The target is aldehyde-activating protein from Pasteurellaceae.

Target sequence: MKGKCLCGLVSISIPENKNVHACHCGNCVRWSGSPLFSLSYQQKLDISGEDFIQCYQSSEWAERAFCKKCGTHLYYHLLGTNNYELSAGLFCSENEFTLEQEIYIDSKPSFYYLGNNVPKLTEKEFLKTLGLI

Starting nanobody, numbered sequentially rather than by an antibody scheme: QVQLVESGGGVVQPGRSLRLSCAASGFTFFTFREGWYRQAPGKQRELVASIFNLDNTINYADSVKGRFTISRDNSKNTMYLQMNSLKPEDTAVYYCAKSVVAFFGSLVWYWGQGTQVTVSS

A model of the two together, with the target as the first chain:
Amino acid sequence: MKGKCLCGLVSISIPENKNVHACHCGNCVRWSGSPLFSLSYQQKLDISGEDFIQCYQSSEWAERAFCKKCGTHLYYHLLGTNNYELSAGLFCSENEFTLEQEIYIDSKPSFYYLGNNVPKLTEKEFLKTLGLI
Amino acid sequence: QVQLVESGGGVVQPGRSLRLSCAASGFTFFTFREGWYRQAPGKQRELVASIFNLDNTINYADSVKGRFTISRDNSKNTMYLQMNSLKPEDTAVYYCAKSVVAFFGSLVWYWGQGTQVTVSS
Repeated sequence: MKGKCLCGLVSISIPENKNVHACHCGNCVRWSGSPLFSLSYQQKLDISGEDFIQCYQSSEWAERAFCKKCGTHLYYHLLGTNNYELSAGLFCSENEFTLEQEIYIDSKPSFYYLGNNVPKLTEKEFLKTLGLI
Repeated sequence: QVQLVESGGGVVQPGRSLRLSCAASGFTFFTFREGWYRQAPGKQRELVASIFNLDNTINYADSVKGRFTISRDNSKNTMYLQMNSLKPEDTAVYYCAKSVVAFFGSLVWYWGQGTQVTVSS
């Protein structure tokens, strides 16, 4: 499946993936203006228009990428790895998605709720599902 | 199951050397930082030496610069601390540590059990 930024200068191709996660952590909400709806991807990205990508290193260990021209948010990247969280909105026009879970529910702003009946994980619960704690 | 196991501690006279080892197992995640920390009686745990794995930058506490050297052997999943010219003030429990980052910035530290280093006459 192929995703693109609003202006079309950047496109990203991945195998079909219908599973969306919602992250409510403070950095994702500040960056996106909303929870970050993302697709996990664990391999090198197949990108067209790479020259139009601007990265912002948001911590010692991570960068967030966007299109230089239109500002469309592209992905979160865990540096030193091939771990990416791609904006689901890049692929939304022709794809059927399922919200699989919400993470960092303990950090969610109080002014909204998602109506989906899916697991809602705190930071600690999410880390446990990854085997980190 | 993630494990860090320190070895090489002991009792030595001032001016002598020790080499600490930290054997790591069960790490399937990228380690962003690894290093050695120490805690003397009645004091807070403090950095001794660390490696930042994205650029391989090494940091030493001022109190050990020129005397201690951190190194690693990735083929053995083992990190070392060479401690030369030991002083009584180096007496502490020494811990190896590694950190990983979960998605979206949760930082998780793993610690060994610690090994005692005592420098006394």

All structures and binding effects here are model predictions, so experiments might show something different.

## Candidate 1: F32I and V101L

The binder's Phe32, in CDR1, and Val101, in CDR3, both rest against target Trp61 and Leu78, and Phe32 also reaches Leu79. The predicted binding outlook for F32I with V101L is strongly negative compared with the starting design.

No reliable bound structure emerges. Removing a ring while lengthening its neighbor may spoil the fit on their shared hydrophobic patch, but neither mutation can be blamed alone.

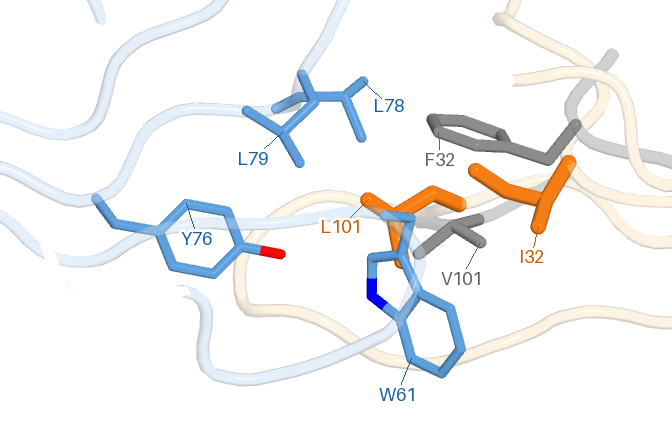
F32I and V101L are shown with old side chains in gray, new ones in orange, and target Trp61, Tyr76, Leu78 and Leu79 in blue. Dashes in these pictures mark polar contacts in a single prediction; a bond that most other predictions lack is treated as absent in the text.

## Candidate 2: F104R

Phe104 in the binder's CDR3 sits among target Cys23, Cys28, Leu36, Tyr76, Glu85, Ile103 and Tyr104, with a backbone hydrogen bond to Tyr76. For F104R, predicted binding to the target is lower, and the starting design stays the running best.

The binder can no longer be placed with confidence. This largely nonpolar pocket probably suits a phenyl ring better than a charged group that is costly to bury, even with Glu85 nearby.

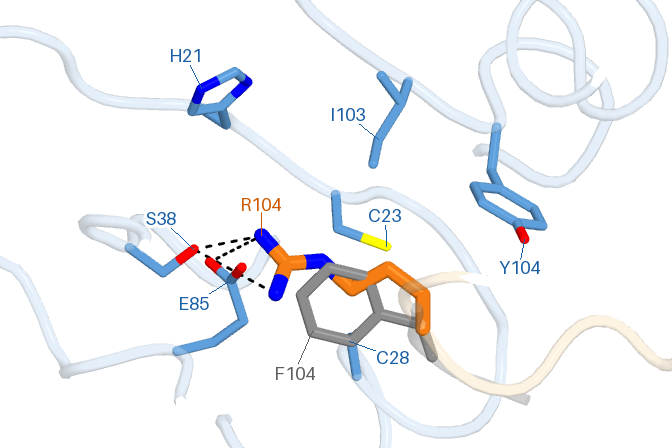
F104R is shown among target Cys23, Cys28, Glu85, Ile103 and Tyr104.

## Candidate 3: F103Y

The binder's Phe103, also in CDR3, contacts target Asn83, Glu85 and Phe126 and makes a backbone hydrogen bond to Tyr104. If you make F103Y in this binder, modelled binding stays about level, so the mutation is not kept.

The tyrosine hydrogen-bonds to target Gln42 and trades contact with Glu85 for Leu78, while binder Ser106 gains contact with target Tyr104. The added bond may only repay the cost of taking the hydroxyl out of water.

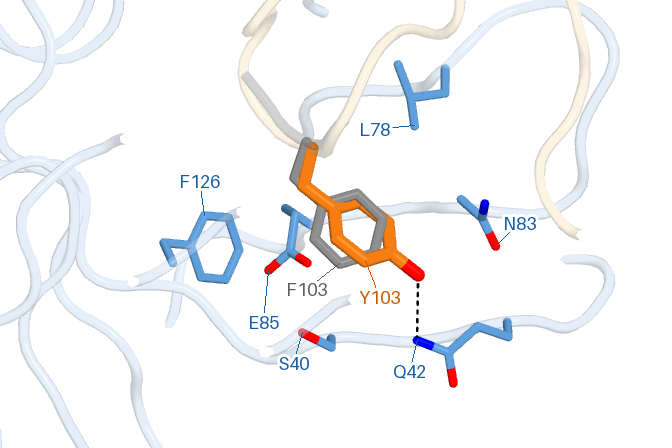
F103Y is shown with target Gln42, Leu78, Asn83, Glu85 and Phe126.

## Candidate 4: F32Y and L107V

Binder Phe32 lies against target Trp61, Leu78 and Leu79, whereas Leu107 in CDR3 only grazes Trp61. The short version for F32Y with L107V is that better binding is predicted. This candidate becomes the running best.

Tyr32 stays on Trp61, gives up Leu78 and hydrogen-bonds to the backbone of Leu79. The shorter Val107 settles against Trp61. Either the new polar anchor or the closer packing could account for the gain.

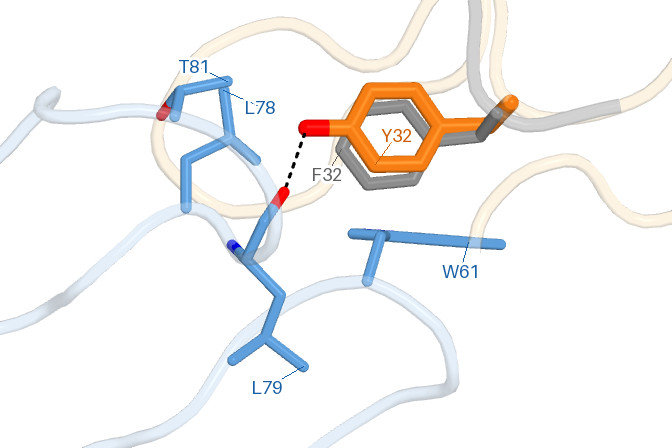
F32Y is shown beside target Trp61, Leu78, Leu79 and Thr81.

## Candidate 5: F103I

In the new running best, binder Phe103 touches target Tyr76, Leu78, Asn83 and Glu85. The predicted affinity class for F103I is severely compromised, and the mutation is set aside.

The prediction yields no dependable complex, so contacts cannot explain the loss. With CDR3 as it stands here, exchanging a flat ring for a smaller, branched side chain may unsettle the way the loop docks.

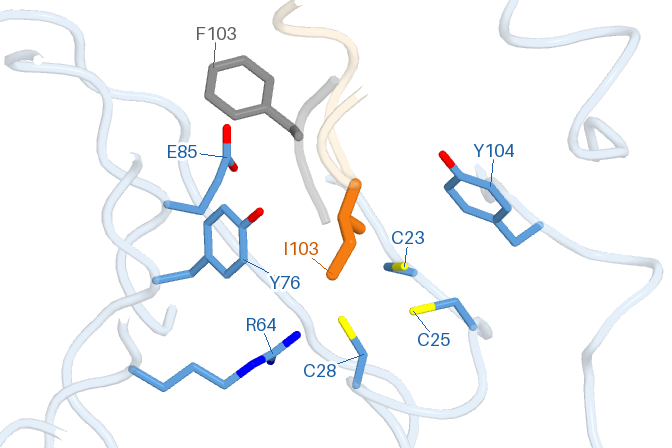
F103I is shown with target Cys23, Cys28, Arg64, Tyr76, Glu85 and Tyr104.

## Candidate 6: G105D

Gly105 in the binder's CDR3 offers only a backbone hydrogen bond to target Tyr76. The computed binding outlook for G105D is positive, and it joins F32Y and L107V in the running best.

Asp105 keeps the backbone bond, leans on Tyr76 and adds hydrogen bonds to target Ser59, Trp61 and Tyr76. Its carboxylate appears to satisfy a cluster of donors that glycine cannot reach. Replacing glycine may also reduce the loop's flexibility.

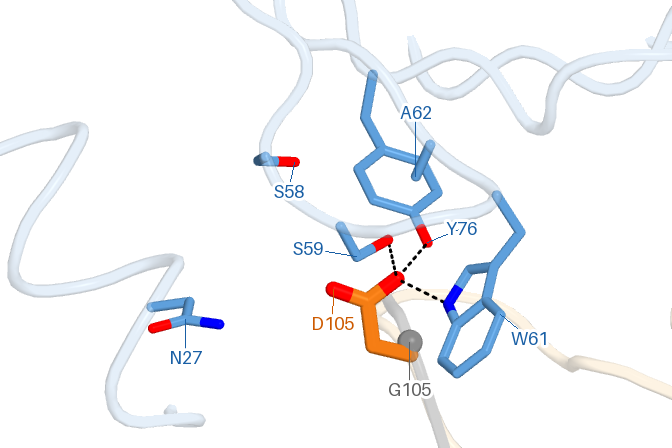
G105D is shown among target Asn27, Ser59, Trp61 and Tyr76.

## Candidate 7: Y32M and F103Y

Binder Tyr32 contacts target Trp61 and bonds to the Leu79 backbone. Binder Phe103 now lies against target Tyr76, Leu78, Asn83, Tyr84 and Glu85. For Y32M with F103Y, predicted binding is much lower, and neither is kept.

Met32 retains Trp61 but loses the hydrogen bond. Tyr103 keeps its backbone bond to target Tyr104, yet exchanges the phenylalanine's packing partners for Phe126 and a hydrogen bond to Gln42. The earlier neutral result for F103Y casts suspicion on Y32M, but the background has changed, so both may contribute.

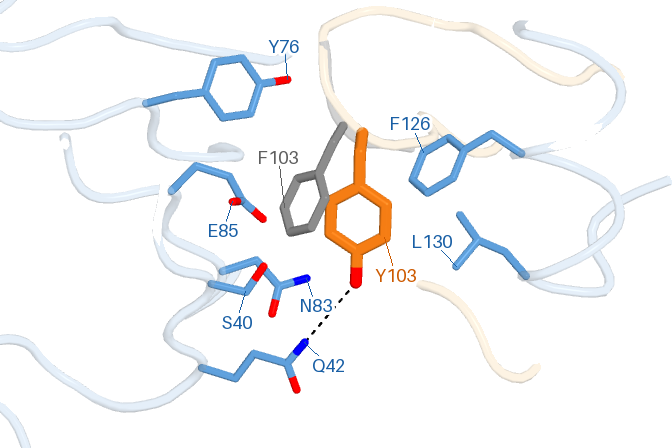
F103Y is shown with target Gln42, Tyr76, Asn83, Glu85 and Phe126.

## Candidate 8: F103L

This mutation removes the ring that binder Phe103 sets against target Tyr76, Leu78 and Asn83 through Glu85. If you make F103L, expected binding stays roughly where it is, and the running best is unchanged.

Leu103 holds on to Tyr76, Leu78, Glu85 and the backbone bond to target Tyr104. Binder Ser106 swaps its hydrogen bond to Tyr104 for packing and leaves target Leu127. An aliphatic side chain seems able to do the ring's work in this version of the loop.

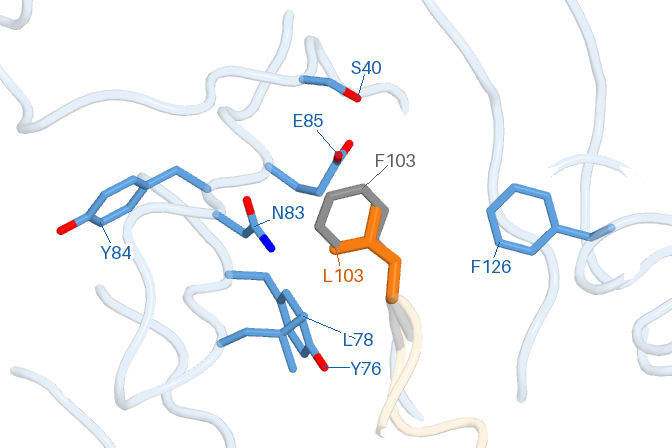
F103L is shown with target Tyr76, Leu78, Asn83, Tyr84 and Glu85.

## Candidate 9: S106D

Ser106 in the binder's CDR3 hydrogen-bonds to target Tyr104 and Glu123 and rests on the helix carrying Glu123 and Leu127. Predicted affinity for S106D is compromised, so serine stays.

Asp106 still bonds to Tyr104, but it puts a negative charge beside Glu123 and loses that hydrogen bond. Binder Phe103 and Phe104 also shed some packing. Repulsion and these losses probably outweigh the gains at binder Asp105, which picks up a hydrogen bond to target Asn27 and a salt bridge with Arg64.

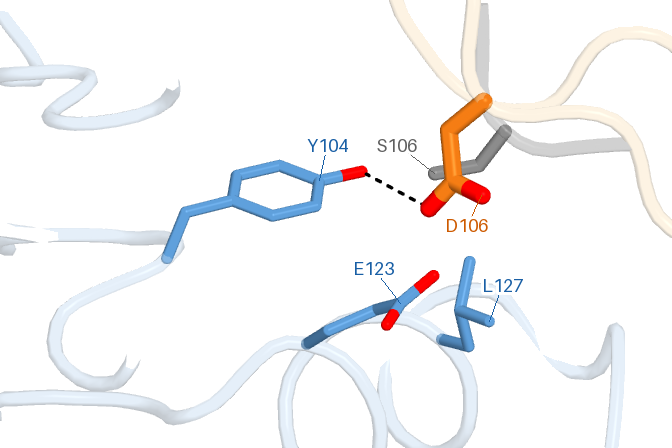
S106D is shown beside target Tyr104, Glu123 and Leu127.

## Candidate 10: V107S

The binder's Val107 sits against the indole ring of target Trp61. The modelled binding outlook for V107S is negative, and the running best keeps valine.

Ser107 still meets Trp61, while binder Phe103 loses contact with target Asn83. Serine may support this particular loop arrangement less well, though such small contact changes do not fully explain the result.

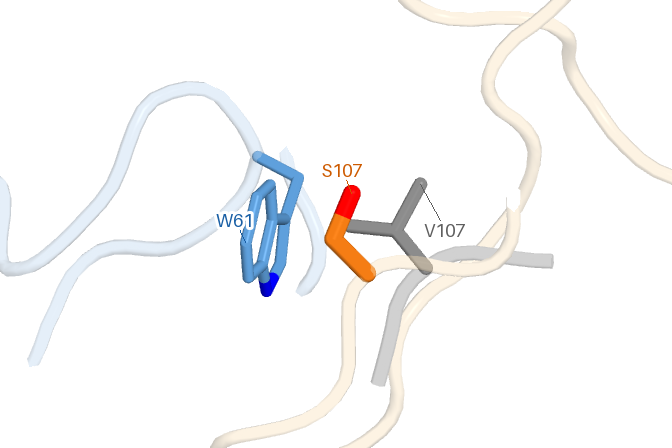
V107S is shown next to target Trp61.

## Candidate 11: F103I

With Asp105 now in the binder, Phe103 contacts target Tyr76, Leu78, Asn83, Tyr84 and Glu85. For F103I, predicted binding to the target is higher, and this candidate becomes the running best.

The isoleucine fits against target Tyr76, Glu85 and Phe126 and preserves the backbone bond to Tyr104. Binder Ser106 shifts just as it does with F103L, so reaching Phe126 with a compact side chain may be what sets isoleucine apart.

The only sequence difference from candidate 5, which fares very poorly, is G105D. A plausible reading is that Asp105 secures the loop well enough for isoleucine to seat.

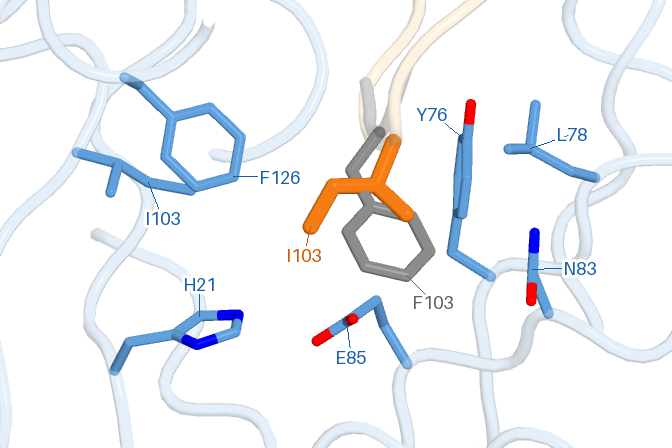
F103I is shown with target Tyr76, Leu78, Asn83, Glu85 and Phe126.

## Candidate 12: F30S and V108F

Binder Phe30 in CDR1 covers target Thr81, and Val108 in CDR3 nestles among target Leu127, Leu132 and Ile133. If you make F30S and V108F together, computed binding drops sharply, and both are discarded.

Ser30 makes no lasting contact with the target, and Phe108 retains only Ile133, although binder Tyr32 gains target Leu78. Serine is probably too small to reach and phenylalanine too large to fit, but their shares of the loss cannot be separated.

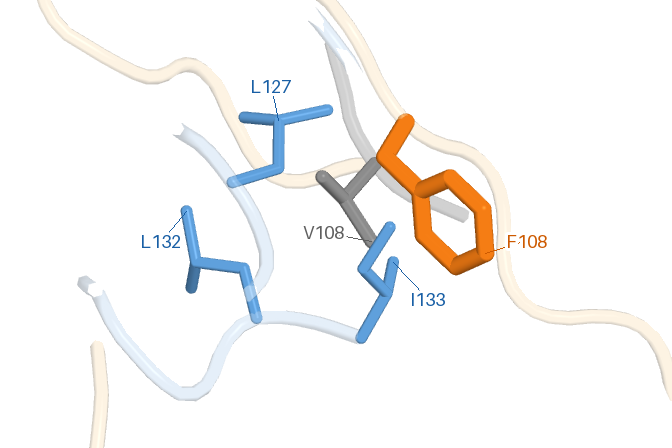
V108F is shown with target Leu127, Leu132 and Ile133.

## Candidate 13: V107S

Binder Val107 still rests on target Trp61, now in a loop carrying Ile103. The short version for V107S is that little change in binding is predicted. Valine is retained.

Ser107 has no consistent contact with the target, so the contacts do not explain why it costs less than in candidate 10. The loop may depend less on valine once isoleucine occupies position 103.

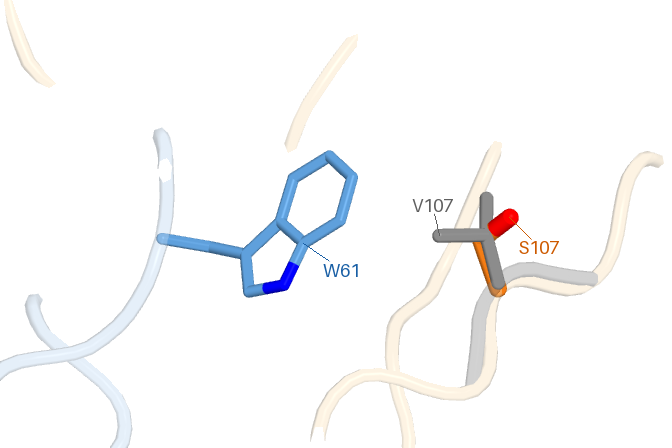
V107S is shown alongside target Trp61.

## Candidate 14: F29M and V100D

The binder's Phe29, in CDR1, and Val100, in CDR3, both touch target Leu132. The expected affinity class for F29M with V100D is compromised, and the pair is not carried forward.

Met29 maintains the contact, but Asp100 hardly reaches Leu132. Binder Val101 loses target Leu78, while Asp105 and Ser106 recover some earlier contacts. Placing a charge beside a nonpolar leucine is the likelier problem, though this pair alone cannot establish that.

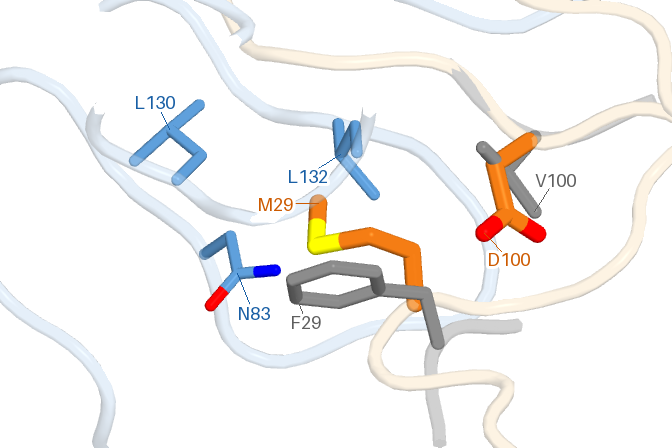
F29M and V100D are shown with target Asn83, Leu130 and Leu132.

## Candidate 15: V108W

Binder Val108 occupies the space between target Leu127, Leu132 and Ile133. The predicted binding outlook for V108W is negative, so the running best stands.

Trp108 touches only Ile133, as Phe108 does in candidate 12. The repeated pattern suggests a shallow hydrophobic recess that takes a small branched side chain and leaves larger rings outside.

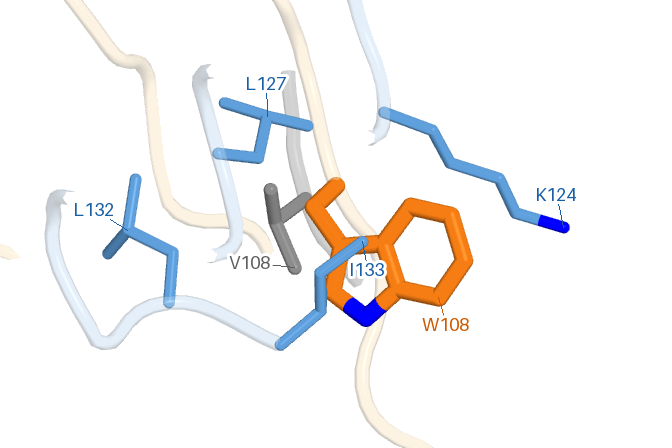
V108W is shown with target Lys124, Leu127, Leu132 and Ile133.

## Candidate 16: F29M

Binder Phe29, which lies on target Leu132, now changes by itself. For F29M, modelled binding to the target is about steady, and phenylalanine stays.

Met29 only brushes Leu132, which suggests that this contact contributes little. Because the background matches that of candidate 14, the loss there probably comes from V100D, alone or through its combination with methionine.

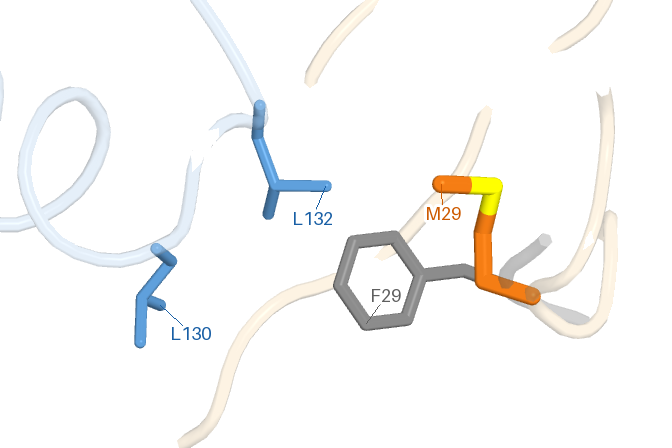
F29M is shown near target Leu130 and Leu132.

## Candidate 17: F29I

A branched aliphatic side chain replaces the ring that binder Phe29 presents to target Leu132. If you make F29I, predicted binding essentially stays put, and the mutation is not adopted.

Ile29 also makes only glancing contact with Leu132. The position appears tolerant of shape, at least among these hydrophobic residues.

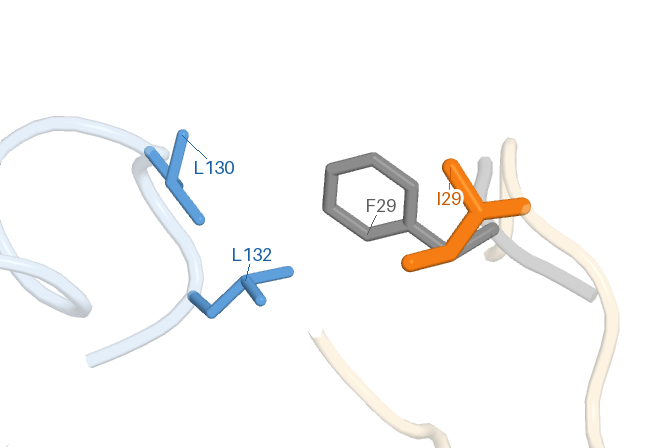
F29I is shown near target Leu130 and Leu132.

## The overall best

Candidate 11 is the overall best, carrying F32Y, F103I, G105D and L107V. Its predicted binding is far better than that of the starting design, and its interface is modelled with confidence.

Final sequence: QVQLVESGGGVVQPGRSLRLSCAASGFTFFTYREGWYRQAPGKQRELVASIFNLDNTINYADSVKGRFTISRDNSKNTMYLQMNSLKPEDTAVYYCAKSVVAIFDSVVWYWGQGTQVTVSS

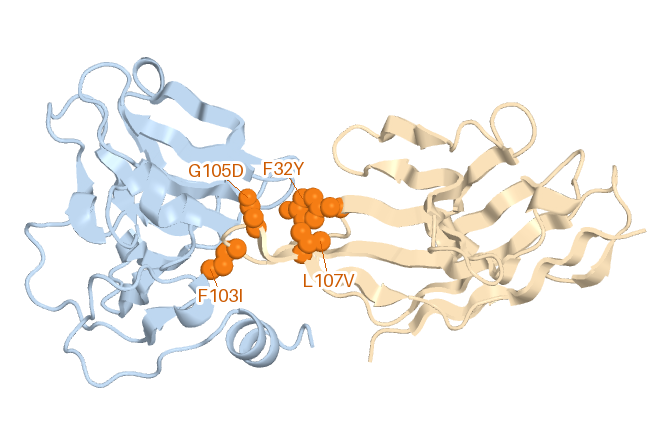
The whole final complex is shown with the target in pale blue, the binder in pale orange and the side chains that differ from the start as orange spheres.

## What the predictions favor

The predictions favor a CDR3 that combines hydrophobic packing with precisely placed polar groups. Binder Phe104 fills the pocket around target Cys23, Leu36 and Tyr76. Beside it, Asp105 bonds to target Ser59, Trp61 and Tyr76, and a neutral Ser106 bonds to target Glu123. Isoleucine does best at binder position 103, but only with Asp105 present, so mutations in this loop deserve retesting whenever a neighbor changes.

Around target Trp61, the favored binder combination is Tyr32, Val101 and Val107, with the tyrosine also bonding to the target's Leu79 backbone. The evidence for positions 32 and 101 comes only from paired mutations. Small hydrophobic side chains suit binder positions 100 and 108, near target Leu132, while position 29 accepts several nonpolar shapes. Binder Phe30 on target Thr81 and the salt bridge from binder Arg33 to target Glu60 persist, though their individual value is untested.

The predictions argue against arginine at binder position 104, negative charge at 106 and probably 100, and bulky aromatic rings at 108.